# Antibody edits against an Emiliania huxleyi RING-type E3 ubiquitin transferase

Target, the RING-type E3 ubiquitin transferase from Emiliania huxleyi: PELLEQLQCPLSLDFMKDPVMAASGQTYERAAIEKWLAMGKRTDPMSGQQLEHTDLVPNVLVRSL

Starting antibody Fv, numbered sequentially along each chain: VH: QVQLVQSGAEVKKPGSSVKVSCKASGGIYNPLIISWVRQAPGQGLEWMGWILLFLGKANYAQKFQGRVIITADESSNTAYMELNSLKSEDTAVYYCAKNIQYDRIGGNYHLIFVMDIWGQGTMVTVSS VL: DIVLTQTPLSLPVSLGDQASISCRSSQSLLSSSGINNLHWYLQKPGQSPKLLIYKGSTRYSGVPDRFSGSGSGTDFTLKISRVEAEDLGVYFCSQMSVNRPATFGAGTKLELK

All structures and binding effects described here were computed rather than measured.

## Heavy-chain loops and the light-chain edge

The first mutant, heavy Y29Q/F54Y/Y102R, reduced predicted binding relative to the starting design, which remained the baseline. In CDR-H2, heavy Y54 kept phenylalanine's packing against target L11, K35 and M39 and added a hydrogen bond to the target A32 backbone. In CDR-H3, heavy R102 still lay against target M46 but lacked tyrosine's bond to its backbone. Heavy Q29 gave up only a faint touch on target W36. The lost bond may have mattered, but no edit was isolated.

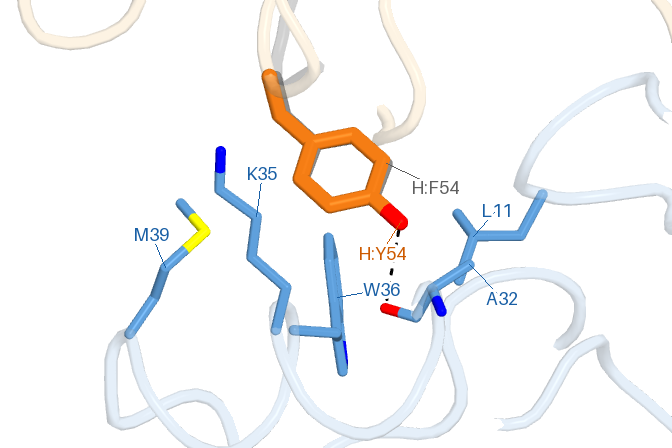
Heavy F54Y beside target L11, A32, K35, W36 and M39, with the old side chain gray, the new one orange and target residues blue. Only one of the repeated predictions is pictured each time, with dashes for its possible hydrogen bonds; only those that persist from model to model count as bonds in the text.

Heavy L111S was predicted to weaken binding. This CDR-H3 leucine had packed against target Q8 and P10, whereas serine only grazed target E5. A small polar side chain probably left that surface uncovered.

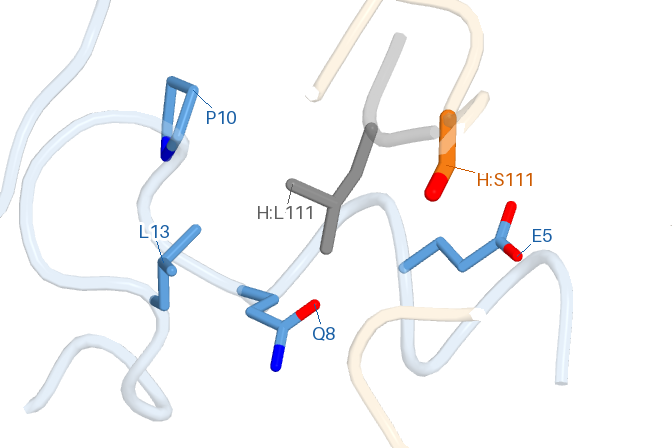
Heavy L111S with target E5, Q8, P10 and L13.

With heavy Y102F and light N37D/N99D, predicted affinity fell. Heavy F102 packed against target P10 and M46 but had no hydroxyl to bond with the M46 backbone. Light D99, in CDR-L3, lost asparagine's hydrogen bond to target Q8, and light D37, in CDR-L1, lost a marginal contact with target E5. Extra packing apparently did not make up for the missing polar contacts.

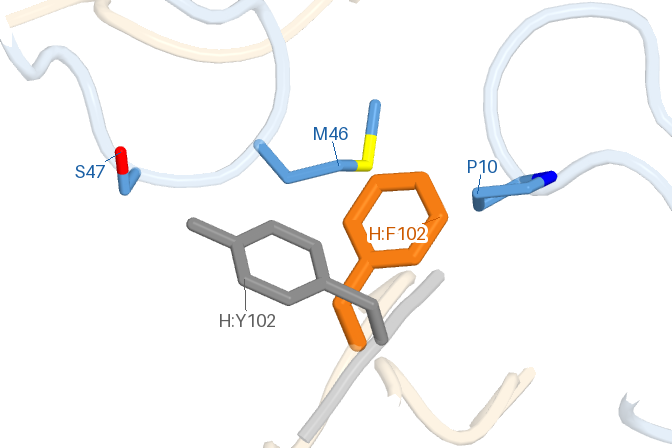
Heavy Y102F with target P10, M46 and S47.

Heavy L111F/F113V with light N99P gave a large predicted loss. Heavy F111 met target L13 instead of Q8 and P10, and heavy V113 no longer reached target L13. Proline at light 99 could not hydrogen-bond to target Q8. Two contacts with Q8 thus disappeared together, a plausible part of the cost.

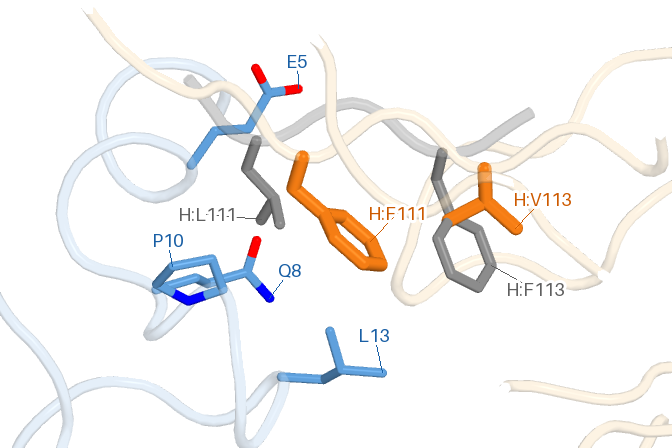
Heavy L111F/F113V with target E5, Q8, P10 and L13.

Predicted affinity decreased sharply for heavy L52M/Q101Y with light V98L. Heavy M52 shifted from target S12 to L13, while heavy Y101 and light L98 kept their respective partners, target M46 and L13. Heavy I33 lost contact with target L13, and light N99 lost its bond to target Q8. The larger side chains may have crowded this region.

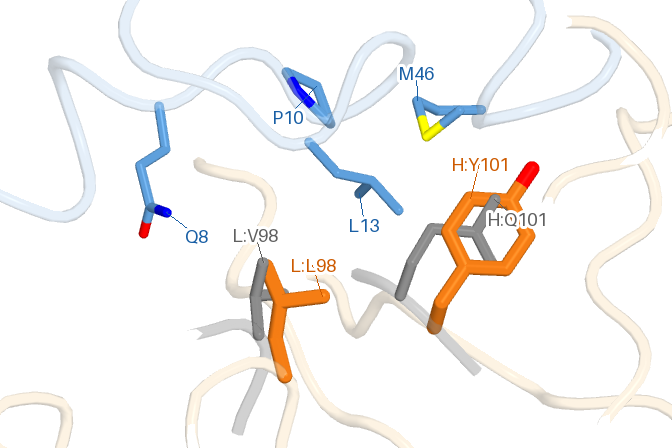
Heavy Q101Y and light V98L with target Q8, P10, L13 and M46.

## CDR-H2 against the target helix

Heavy F54G greatly reduced predicted binding, and the complex could not be placed with confidence. Phenylalanine had packed against target L11 and the helix residues K35 and M39, with its backbone hydrogen-bonded to K35. Glycine removed the whole side chain and made the loop more flexible, so this position likely served as an anchor.

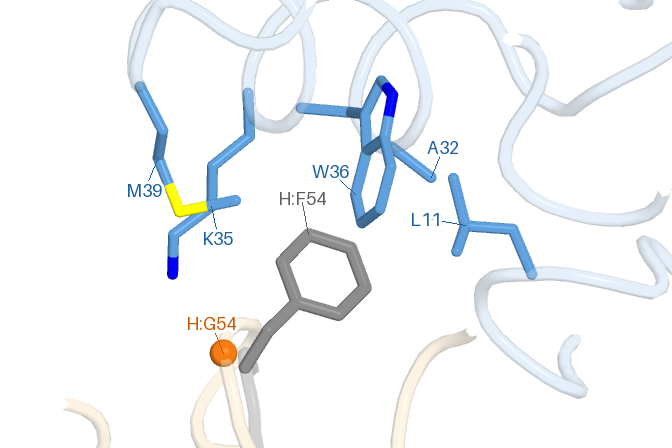
Heavy F54G with target L11, A32, K35, W36 and M39.

Heavy N30M/F54E/Y102L was also predicted to weaken binding greatly. Heavy E54 lay against target W36 and M39 but lost target L11 and K35, placing a charge on a largely nonpolar patch. Heavy M30 and L102 both touched target M46, without the hydrogen bonds their predecessors had made to that loop's backbone. A new salt bridge from heavy E74 to target K41 evidently did not compensate.

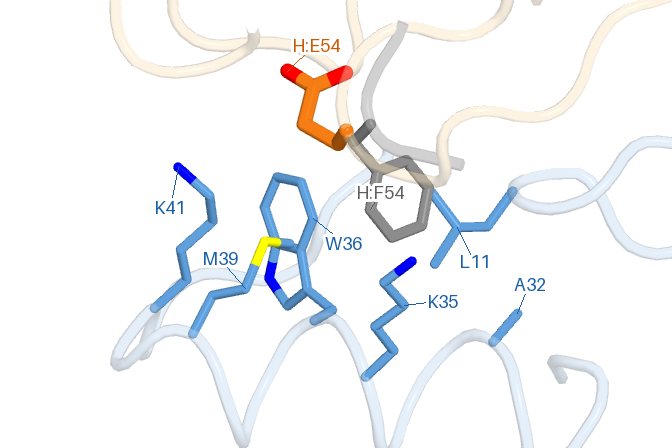
Heavy F54E with target L11, A32, K35, W36, M39 and K41.

## CDR-H1 and its neighbors

Heavy N30D improved predicted binding and became the baseline. Asparagine had bonded to the backbone of target P45 and M46, whereas aspartate only brushed target W36 and P45. Heavy P31 also lost target P45 and M46, and heavy I33 lost target L13. In exchange, heavy F54 gained packing on target W36, and heavy Y102 both packed against target P10 and bonded to its backbone. The benefit therefore seemed indirect, arising from a resettling of neighboring loops.

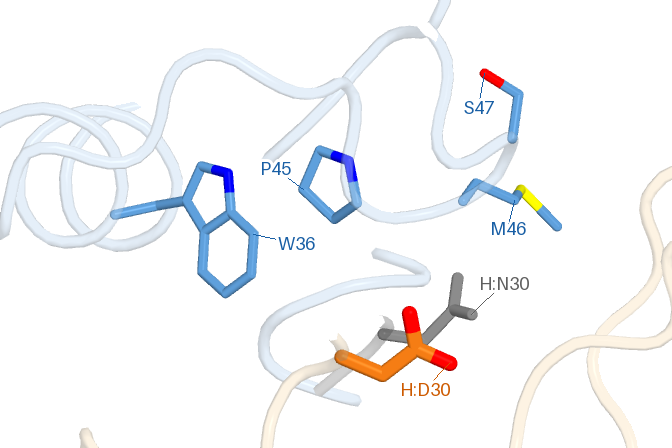
Heavy N30D with target W36, P45, M46 and S47.

For heavy P31Y with light S32H/V98L, predicted affinity fell steeply. Heavy Y31 kept proline's contacts with target L11 and W36, reached target M46 and bonded to the target P10 backbone. However, heavy Y102 lost its hold on P10, suggesting that the tyrosines competed, and heavy F54 lost its bond to target K35. Light H32 traded contacts with target E2 and E5 for target P1, while light L98 stayed on target L13.

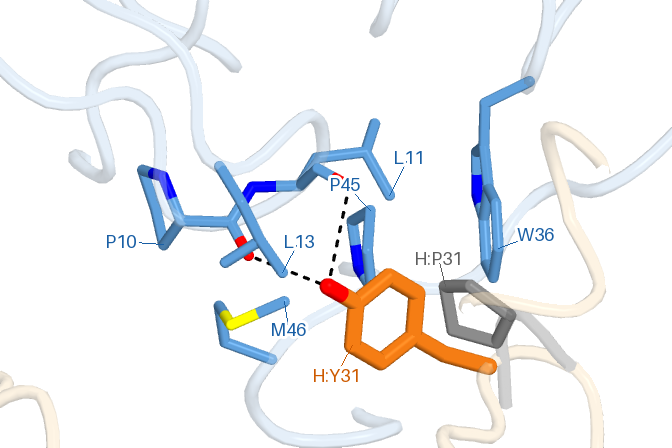
Heavy P31Y with target P10, L11, L13, W36, P45 and M46.

Heavy P31V alone produced a large predicted loss. Valine lay against target P45 and M46 instead of L11 and W36. Heavy Y102 lost target P45, and heavy R104 lost its bonds to the backbone of target P45 and M46. As with tyrosine, replacing this proline disturbed CDR-H3, perhaps because its compact, rigid ring had kept both loops in position.

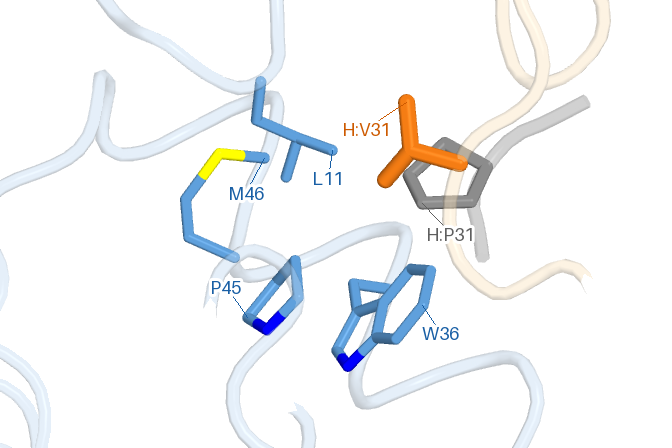
Heavy P31V with target L11, W36, P45 and M46.

## CDR-H2 and the flanking loops

Predicted binding was much reduced by heavy F54I. Isoleucine retained target K35, W36 and M39, including the backbone bond, but missed target L11. Heavy Y102 again lost target P45, and heavy R104 lost bonds to the backbone of target P45 and S47. Hydrophobicity alone appeared insufficient, possibly because a side chain branched so close to the backbone fitted poorly.

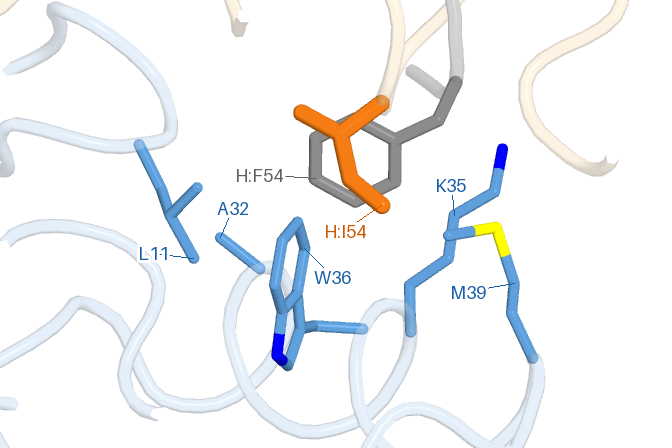
Heavy F54I with target L11, A32, K35, W36 and M39.

Heavy Y29W/L55I with light S32T lowered predicted affinity substantially. Heavy W29 replaced a faint touch on target W36 with packing along target M46, S47 and G48, but heavy Y102 and R104 lost their contacts with target P45. Tryptophan may have intruded on the surface used by CDR-H3. Heavy I55 stayed on target S12, although heavy K57 lost its bond there, and light T32 kept target E2 but lost the bond to target E5.

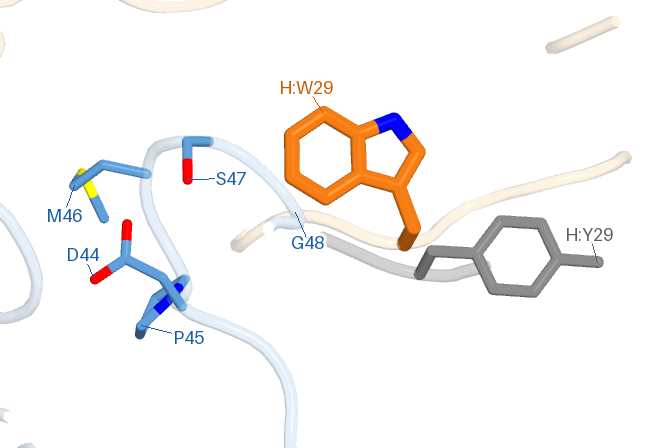
Heavy Y29W with target D44, P45, M46, S47 and G48.

Predicted affinity rose with heavy Y29R/F54L/K57T, which became the baseline and carried heavy N30D forward. Heavy L54 preserved all of phenylalanine's contacts, including target L11, which isoleucine had missed. Heavy R29 only skimmed target W36, T43 and G48. Heavy T57 surrendered lysine's bond to the target S12 backbone and its salt bridge with target D14. Heavy L55 gained packing on target A32, as did framework residue heavy E74 on target M39. Closer seating against the helix might have helped, but no single edit could be credited.

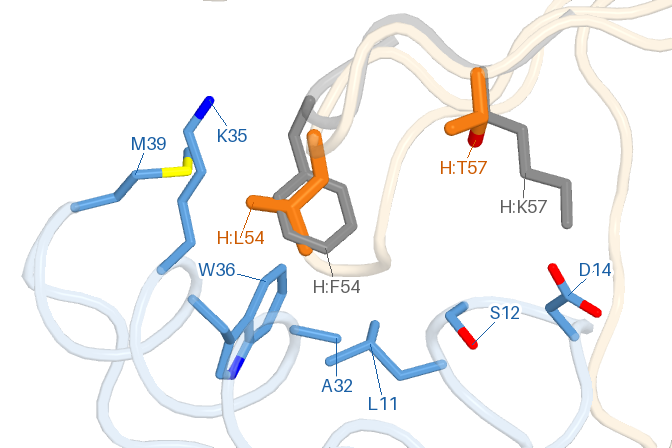
Heavy F54L/K57T with target L11, S12, D14, A32, K35, W36 and M39.

## Aromatic side chains in CDR-H3 and CDR-H2

Heavy R29Y/Y102W/Y109F was predicted to weaken binding severely. Heavy W102 kept target M46 but lost target P45 and both the packing and the bond at target P10. Heavy F109 also kept M46, losing target S47 and the hydrogen bond to target Q49. Heavy Y29 made no lasting contact, and heavy L54 slipped off target W36 and M39. Removing both CDR-H3 hydroxyls was a plausible cause, though the edits were not separated.

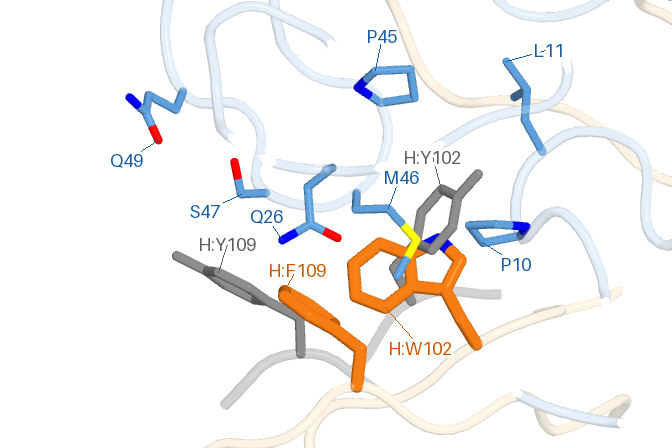
Heavy Y102W/Y109F with target P10, L11, Q26, P45, M46, S47 and Q49.

Heavy L54Y left predicted binding essentially unchanged, and the baseline kept leucine. Tyrosine maintained the contacts with target L11, K35, W36 and M39 and added a bond to the target A32 backbone, while heavy E74 lost target M39. The extra bond brought no net predicted gain. This tolerance also suggested that the first mutant had suffered from its other edits, although its background differed.

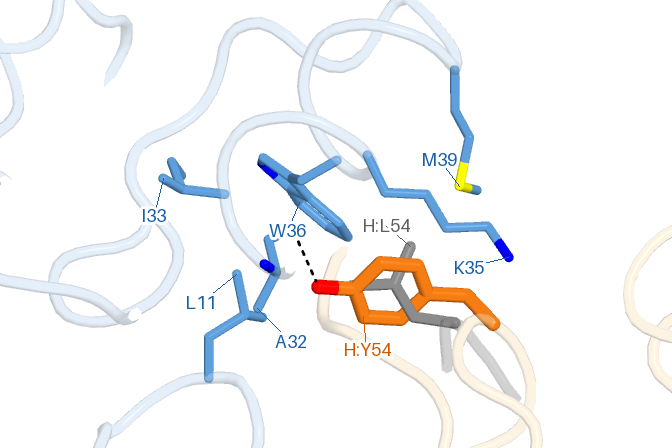
Heavy L54Y with target L11, A32, I33, K35, W36 and M39.

## What the target wants from a binder

The best design carried heavy Y29R/N30D/F54L/K57T and an unchanged light chain. It had a confidently modelled interface and higher predicted affinity than the start.

Its sequence: VH: QVQLVQSGAEVKKPGSSVKVSCKASGGIRDPLIISWVRQAPGQGLEWMGWILLLLGTANYAQKFQGRVIITADESSNTAYMELNSLKSEDTAVYYCAKNIQYDRIGGNYHLIFVMDIWGQGTMVTVSS VL: DIVLTQTPLSLPVSLGDQASISCRSSQSLLSSSGINNLHWYLQKPGQSPKLLIYKGSTRYSGVPDRFSGSGSGTDFTLKISRVEAEDLGVYFCSQMSVNRPATFGAGTKLELK

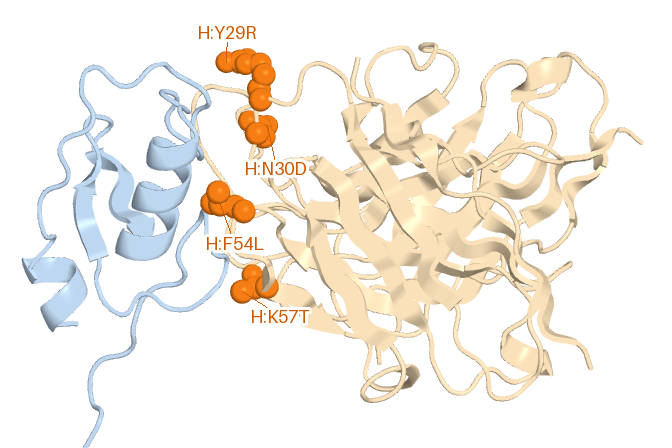
The whole final complex, with the target pale blue, the binder pale orange and side chains that differ from the start as orange spheres.

The predictions favored leucine, tyrosine or phenylalanine at heavy 54, spanning target L11, K35, W36 and M39. Beside it, they favored proline at heavy 31, against target L11 and W36, and aspartate over asparagine at heavy 30.

In CDR-H3, the favored design used heavy Y102 and Y109 to combine packing on target M46 with hydrogen bonds to the target P10 backbone and Q49, respectively. Heavy R104 bonded to the backbone of target P45 through S47, and heavy L111 supplied nonpolar packing on target P10, L13 and M46. Heavy W50 and light V98 also covered L13, and light N99 bonded to target Q8. The salt bridge to target D14 appeared dispensable.

The predictions argued against glycine or isoleucine at heavy 54, valine at heavy 31 and serine at heavy 111. On weaker evidence from combined edits, they also disfavored glutamate at heavy 54, replacing heavy Y102 or light N99, and adding bulk that displaced CDR-H3 from the target loops.